The surface this antibody covers on its target, a UPF0175 family protein from Cyanophyceae, is mostly helical. One helix offers a row of leucines followed by a histidine and an arginine, while neighboring helices and loops add glutamates, hydrophobic side chains and exposed backbone.

Target sequence: MMSQLKIDYPETLPDALQQMQEQFEQEAKMAMAVKLFEMKRISSGLAAQLAGINRITFLLNLHRYSTYGCYEVQ

Starting antibody Fv: VH: QVQLVQSGAEVKKPGSSVKVSCKASGGSFRYAVIGWVRQAPGQGLEWVGSVIPDLDFTNYARKFQGRVTITADKSSNIAYMELTSLRFEDTAVYYCARRENLRVRGSSGIGSQTYAVWGQGTTVTVSS VL: QSALTQPPSASGSPGQSVTISCTGTYNDIGKYNSVSWYQQHAGKVPKLMIFEVSNRPSGVPDRFSGSKSGNTASLTVSGLQAEDEADYYCSSTDFSTGHQVFGGGTKLTVL

Predicted starting complex, target first:
């Protein structure tokens, strides 16, 4: 059984982040899922469900949402 | 500068085991992945498995399931790959490699394991 | 478990362009932008040339470019130089298993 969370956000926000709207919304879900997982509020399985991806993909992508040791590459 | 330094070459008999070490020097980051890739003589690269030490998460290629164990000691920054029940076809150079957190401005979504830093390789020879 | 398919060889003359293909499935190439390319000179360790389909790490010349369409990724080497002669491997993550997969490699010869 799935529920919905509605979040109002400024229409300009995706452009400010240089993202398409769908891309922004997916990033927001992943960031929320990662934060709740790192706070130990939910399991990796529930966090992956929240992010809309399988658990292994979720675990393999946690590093992309860490500020520790993050690098920009062009 | 991050470097990965591996243990020395090994000569083993069929049916025995080998344990290769990989020590990282330099910086580290949360959720780093240490992967193991082998290359038989004259052949291509073959993924063996990986570990995410911060999560105690391992993943092994189906071909090696049951014969490989990958571990890491977070305090020493050393990862290990142990391969048991060695066969002649396990003769190869075994590389460790580390996924770096490479980001492109404006990018998002799901990425792969990107092995940007490689060890020098460990030659394992299985002969009678 | 899938292996990525590459041509076993490719060739071009100095200054020309060569494209190396890498074909897989939806779960390893098509679904996400997860393809990487590695260069390996004889007797040397692999070097990352392209990640996430089309991005170059620092220090990789811009004559190396990558793309994908559907389940096929491509590496293009333009302005071929003698030092580009090497083996090239594509790689990706199979997101059904989390396994890293490699192509069989392409030997690039500069004529």
């Amino acid at each position: 059984m799935m529920s919905q969370l509605k979040i109002d956000y400024p229409e300009t926000l995706p452009d400010a982040l240089q993202q398409m709207q769908e891309q922004f919304e997916q990033e927001a879900k992943m960031a929320m899922a990662v934060k709740l997982f790192e706070m130990k509020r939910i399991s990796s399985g529930l966090a992956a469900q929240l992010a809309g991806i399988n658990r292994i993909t979720f675990l393999l992508n946690l590093h992309r949402y860490s500020t520790y040791g993050c690098y920009e590459v062009q | 500068q991050v470097q990965l330094v591996q243990s020395g070459a090994e000569v083993k008999k069929p049916g025995s085991s080998v344990k290769v070490s990989c020590k990282a020097s330099g910086g580290s980051f949360r959720y780093a992945v240490i992967g193991w890739v082998r290359q038989a003589p004259g052949q291509g690269l073959e993924w063996v498995g990986s570990v995410i030490p911060d999560l105690d998460f391992t993943n092994y290629a189906r071909k090696f399931q049951g014969r490989v164990t990958i571990t890491a000691d977070k305090s020493s920054n050393i990862a290990y790959m142990e391969l048991t029940s060695l066969r002649f076809e396990d003769t190869a150079v075994y590389y460790c490699a580390r996924r770096e957190n490479l980001r492109v401005r404006g990018s998002s979504g799901i990425g792969s394991q990107t092995y940007a830093v490689w060890g020098q390789g460990t030659t394992v020879t299985v002969s009678s | 478990q899938s292996a990525l398919t590459q041509p076993p060889s490719a060739s071009g003359s100095p200054g020309q362009s060569v494209t190396i293909s890498c074909t897989g499935t939806y779960n390893d190439i098509g679904k996400y932008n997860s393809v990487s390319w590695y260069q390996q000179h004889a007797g040397k360790v692999p070097k990352l040339m392209i990640f996430e389909v089309s991005n170059r790490p620092s220090g990789v010349p811009d004559r190396f470019s990558g793309s994908k369409s559907g389940n096929t990724a491509s590496l293009t080497v333009s302005g071929l130089q003698a030092e580009d002669e090497a083996d090239y491997y594509c790689s990706s993550t199979d997101f059904s298993t989390g396994h890293q997969v490699f192509g069989g490699g392409t030997k690039l010869t500069v004529l």

All structures and outcomes here are computed, with no affinity measurement behind them. Antibody residues carry a VH or VL prefix, and unprefixed residues belong to the target. Numbering runs sequentially along each chain.

The first mutant combines VH Arg30Lys with VH Gly109Pro, and predicted affinity rises sharply. In CDR-H3, the glycine offers only backbone hydrogen bonds to Glu27 and Arg64. Proline rests against Gln23, Gln26 and Glu27 while its backbone bonds to Arg64 and Tyr65, so its ring plausibly both fills space and stiffens the loop. In CDR-H1, the lysine gives up the arginine's salt bridge to Glu38. The pose also shifts, and neither change can take sole credit. Both go into the baseline, the design on which further changes are made.

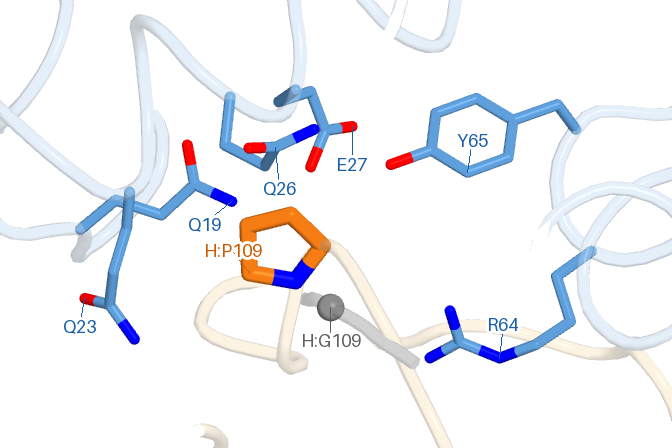
VH Gly109Pro beside Gln23, Gln26 and Glu27, with the old residue gray, the new one orange and the target blue. These views use one predicted model apiece and draw its polar contacts as dashes; only those that persist from model to model count as bonds in the text.

With VH Leu55Phe and VH Asn101His, predicted binding is much weaker. The phenylalanine in CDR-H2 keeps Leu59 and Leu62 and adds Phe37, but the histidine in CDR-H3 leaves His63 for Arg64 and Gly69. Packing by other residues on Leu60 and His63 also goes, suggesting that the larger rings displace their neighbors.

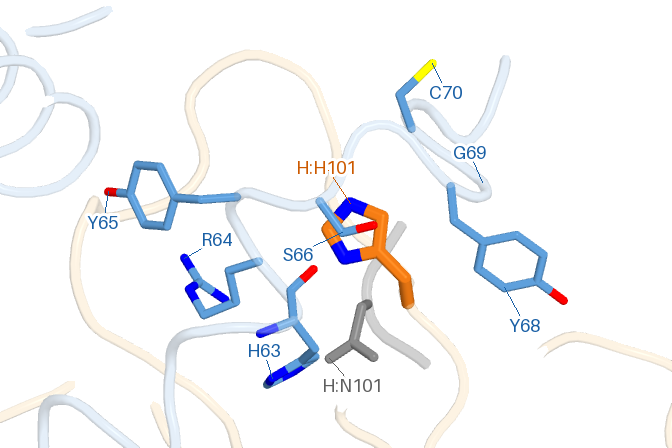
VH Asn101His near His63, Arg64 and Gly69.

VH Pro109Arg with VL Phe95Glu scores far below the baseline. No reliable pose emerges, so the new contacts are unknown. The pair removes the proline ring and a CDR-L3 aromatic that lies against Thr57, and flexible, charged side chains may be poor substitutes for that packing.

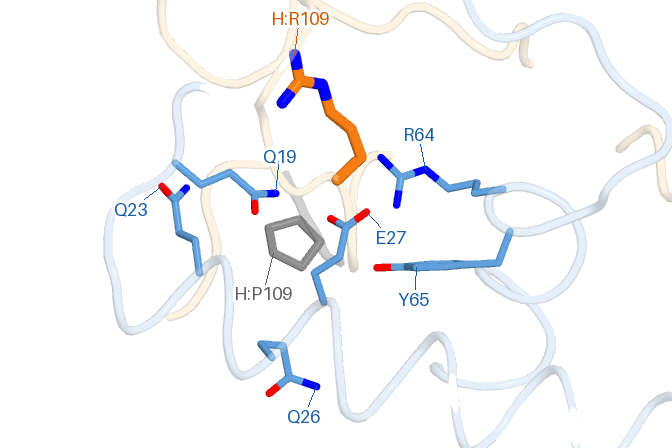
VH Pro109Arg laid onto the baseline pose, near Gln23, Glu27 and Arg64.

The predicted effect of VH Ile110Pro plus VH Gly111Ser is strongly negative. The isoleucine reaches Gln26, Met30, Ile53 and Asn61, whereas proline, in a shifted pose, meets only Thr57. Serine preserves the glycine's backbone bond to Asn61 and adds contact with Arg64. Losing the hydrophobic reach toward Met30 and Ile53 is a likely cost, though either change could distort the loop.

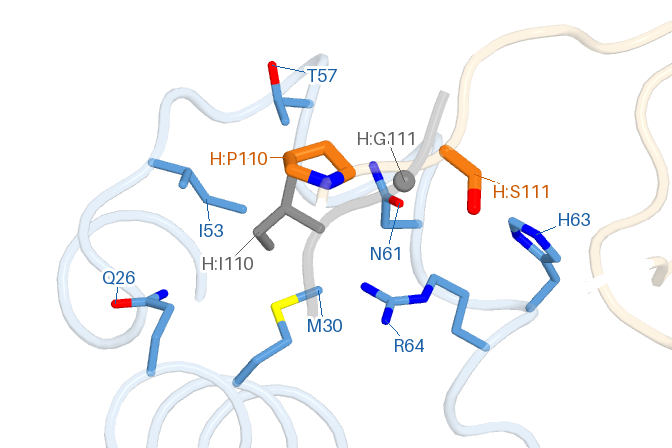
VH Ile110Pro and VH Gly111Ser with Met30, Ile53, Thr57 and Asn61.

Pairing VH Leu55His with VH Arg105Leu is predicted to be deleterious. The histidine trades Leu59 for Phe37, placing a more polar group on a greasy patch. In CDR-H3, leucine lies against Leu17 and Gln18 but cannot reproduce the arginine's hydrogen bond to the Ala16 backbone. VH Asp54 also loses its bond to His63.

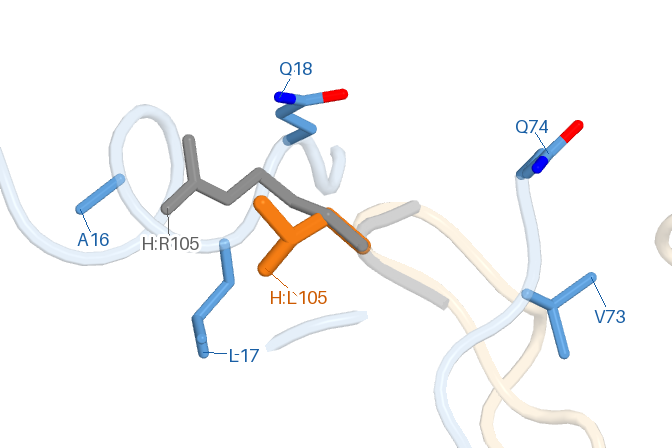
VH Arg105Leu beside Ala16, Leu17 and Gln18.

Next come VH Gly106Thr and VL Ser96Val, and predicted affinity falls. The glycine forms a backbone-to-backbone hydrogen bond with Leu17, while threonine merely grazes Gln18, and the adjacent VH Ser107 loses its bond to Gln19. A branched residue may not suit this turn. The valine gains a backbone bond to Asn54, which the serine only brushes, but that does not rescue the pair.

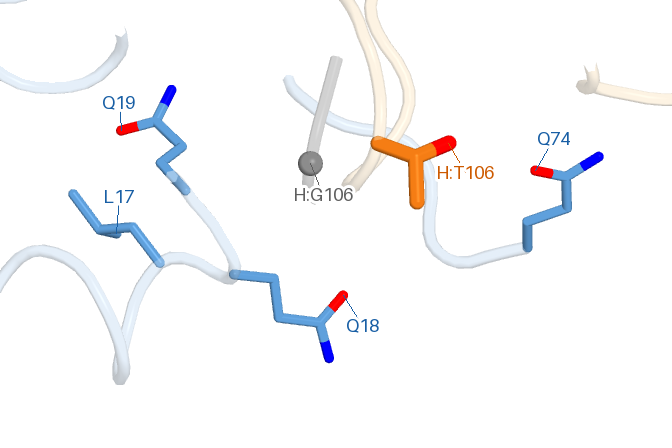
VH Gly106Thr beside Leu17, Gln18 and Gln19.

VH Val104Asn with VH Arg105Lys is predicted to be neutral, and the baseline stands. Neither valine nor asparagine holds a steady contact. Lysine stays against Gln18 while dropping the arginine's contacts with Ala16 and Gln74, which suggests that the Ala16 bond is dispensable and does not by itself explain the earlier leucine result.

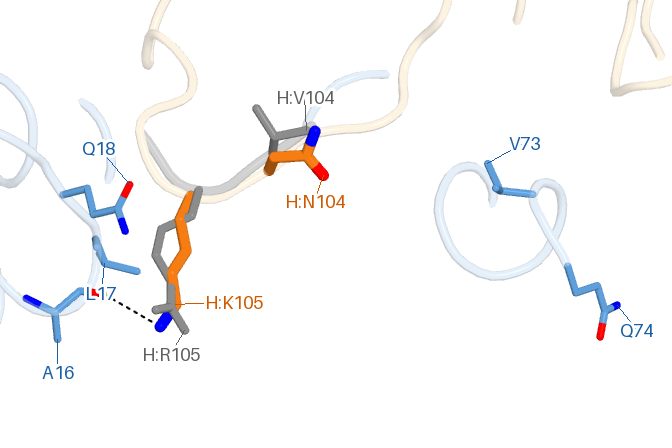
VH Arg105Lys and VH Val104Asn near Ala16, Gln18 and Gln74.

A mutant carrying VH Pro109His and VL Gly98Tyr scores far below the baseline. It cannot be placed on the target with confidence. Histidine replaces the compact proline, and tyrosine adds bulk where the CDR-L3 glycine skims Ile56 and Leu60, so crowding is possible at either site.

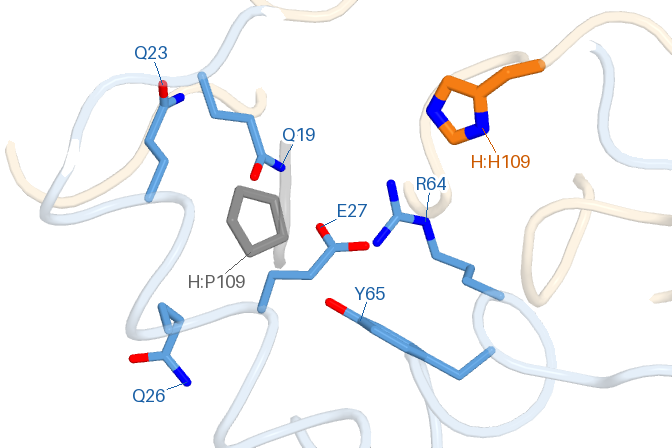
VH Pro109His laid onto the baseline pose, near Gln23, Gln26 and Glu27.

When VH Ile52Leu accompanies VH Pro109Leu, predicted affinity falls steeply. The CDR-H2 isoleucine contacts Leu60 in the baseline, but the mutant has no dependable pose to compare. Since that swap is fairly conservative, suspicion falls on the lost proline, whose backbone constraint leucine cannot supply.

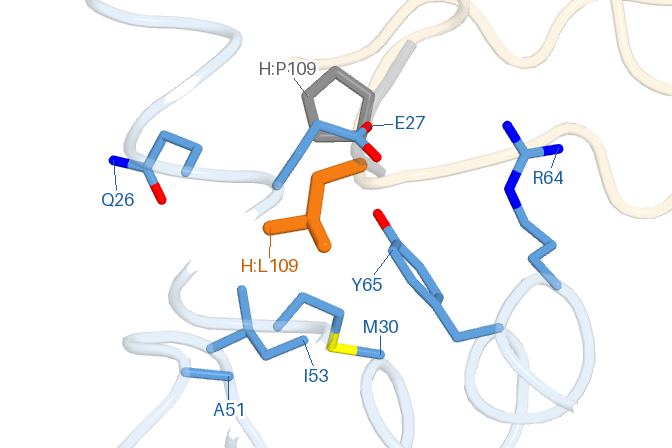
VH Pro109Leu among Gln26, Glu27, Met30 and Ile53.

For VH Tyr31Lys together with VH Pro109His, the predicted effect is strongly negative. The binding geometry is again unresolved. Besides the proline, this mutant gives up a CDR-H1 ring that leans on His63 and Tyr68, and either loss could matter.

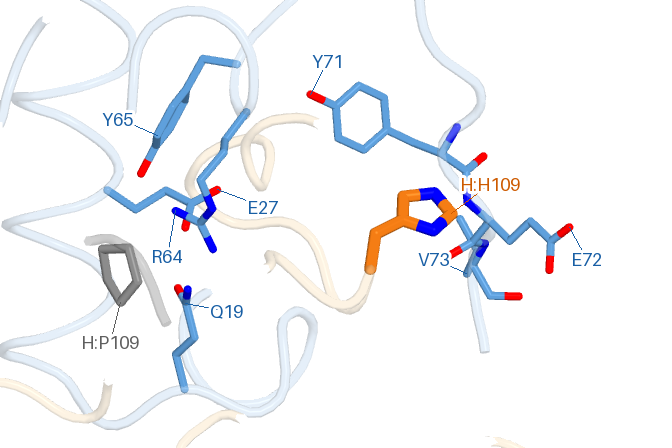
VH Pro109His laid onto the baseline pose, with Glu27, Arg64 and Tyr65.

Combining VH Pro109Lys, VH Ile110Leu, VH Gly111Ser and VL Ser34Thr makes predicted binding much weaker, with no trustworthy pose. The VL serine has no steady contact to lose. The likelier cause is rewriting three consecutive CDR-H3 residues that together engage Glu27, Met30, Ile53 and Asn61.

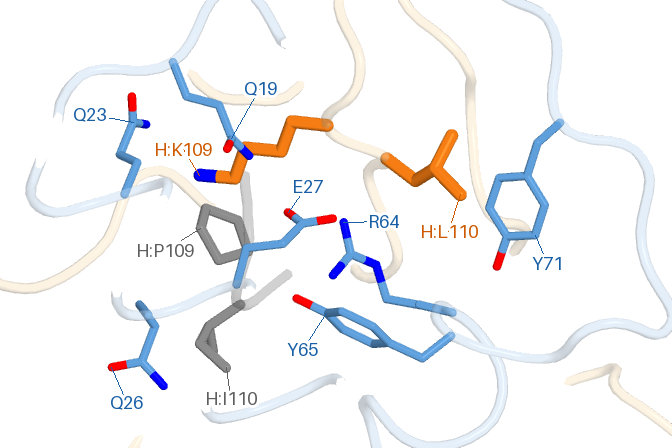
VH Pro109Lys and VH Ile110Leu laid onto the baseline pose, near Gln26, Glu27 and Tyr65.

The set VH Leu102Gln, VH Arg105Val, VH Gly106Glu and VH Ile110Leu is predicted to be highly deleterious. The original residues touch Cys70, Gln18, Leu17 and Met30, respectively, and their replacements cannot be reliably positioned. No single culprit can be identified, but keeping VH Pro109 is evidently not enough.

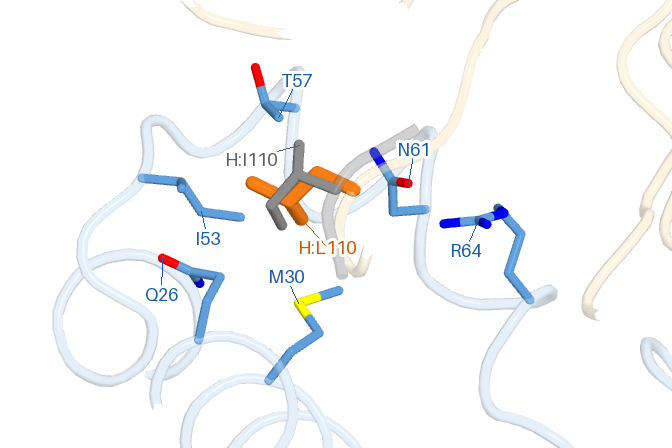
VH Ile110Leu among Gln26, Met30, Ile53 and Asn61.

VH Asp54Asn plus VH Leu102Asn scores below the baseline. The aspartate hydrogen-bonds to His63 and the leucine sits against Cys70, while neither asparagine keeps a stable contact. CDR-H1 regains bonds to Glu38, apparently too little to offset these losses and others at Leu60, Arg64 and Tyr65.

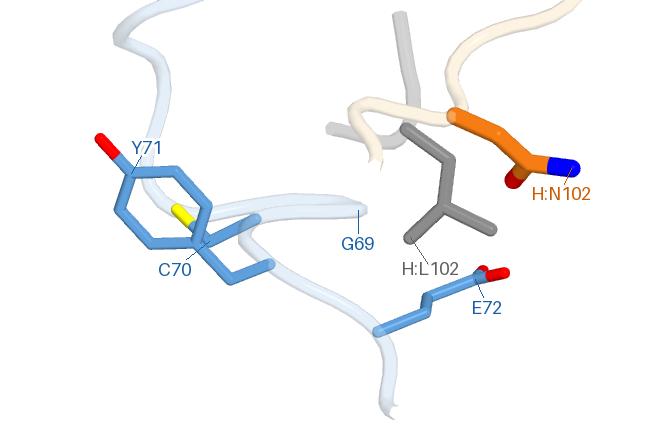
VH Leu102Asn near Gly69, Cys70 and Tyr71.

With VH Arg99Asn and VH Ser112Gly, predicted affinity rises. The CDR-H3 arginine bonds to the Leu60 backbone but holds its positive charge close to Arg64. The neutral asparagine instead nestles against His63 and hydrogen-bonds to it, so relief of repulsion is a reasonable explanation. VH position 112 has no steady contact either way, though glycine may help the loop settle. Elsewhere, VH Asp54 releases His63, and VH Lys30 and VH Tyr31 engage Glu38. Both changes join the baseline.

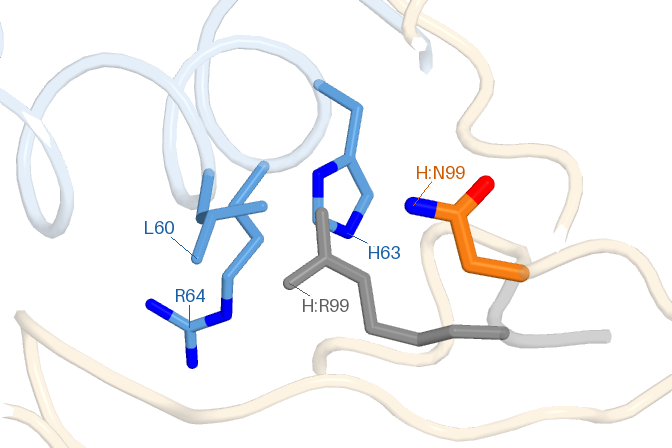
VH Arg99Asn beside Leu60, His63 and Arg64.

Adding VH Tyr31His, VH Gln113Pro, VH Tyr115Phe and VL Ser34Ala is predicted to be beneficial. Histidine retains the tyrosine's hydrogen bond to Glu38 and its packing with Leu62 and His63, on a smaller footprint. Proline stays on Leu60 without the glutamine's hydrogen bond, and the other two sites make no lasting contact. VH Asn99 loses its bond to His63, but VH Lys30 and VH Asn101 gain backbone bonds to that residue. The loops may seat better, although no one change is isolated. All four are kept.

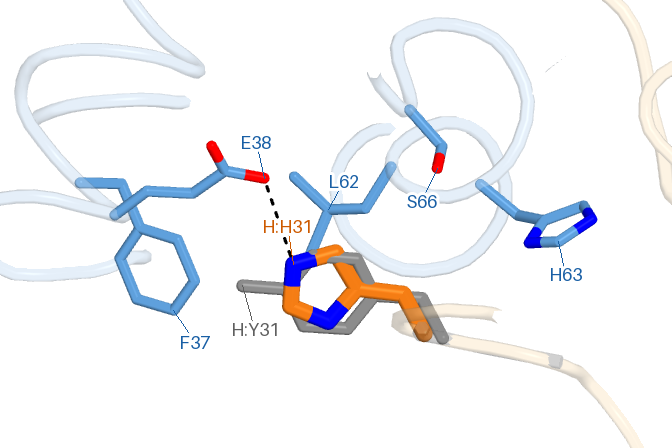
VH Tyr31His beside Glu38, Leu62 and His63.

That mutant is the best overall, with predicted binding far stronger than at the start. It carries VH Arg30Lys, VH Tyr31His, VH Arg99Asn, VH Gly109Pro, VH Ser112Gly, VH Gln113Pro, VH Tyr115Phe and VL Ser34Ala.

Final design: VH: QVQLVQSGAEVKKPGSSVKVSCKASGGSFKHAVIGWVRQAPGQGLEWVGSVIPDLDFTNYARKFQGRVTITADKSSNIAYMELTSLRFEDTAVYYCARNENLRVRGSSPIGGPTFAVWGQGTTVTVSS VL: QSALTQPPSASGSPGQSVTISCTGTYNDIGKYNAVSWYQQHAGKVPKLMIFEVSNRPSGVPDRFSGSKSGNTASLTVSGLQAEDEADYYCSSTDFSTGHQVFGGGTKLTVL

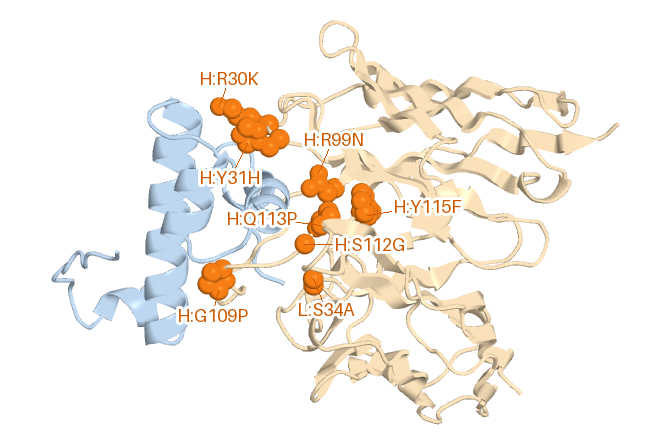
The final complex, with the target pale blue, the antibody pale orange and side chains that differ from the start as orange spheres.

Against this target, the predictions favor a closely fitted CDR-H3: proline at VH 109 against Gln23, Gln26 and Glu27, isoleucine at VH 110 reaching Met30 and Ile53, and glycines at VH 106 and VH 111 bonding through their backbones to Leu17 and Asn61. Around His63, they favor neutral asparagines at VH 99 and VH 101, with a ring at VH 31 that can hydrogen-bond to Glu38. Hydrophobic VH Ile52, VH Leu55, VH Phe57 and VH Pro113 cover the leucine row, VL Phe95 covers Thr57, and VL Glu52 pairs with Arg64.

Because changes always come in groups, these preferences are inferences. The predictions argue most consistently against replacing VH Pro109. They also discourage disturbing VH Ile110, enlarging VH Gly106, putting rings at VH 55 and keeping a positive charge at VH 99, next to the target's Arg64.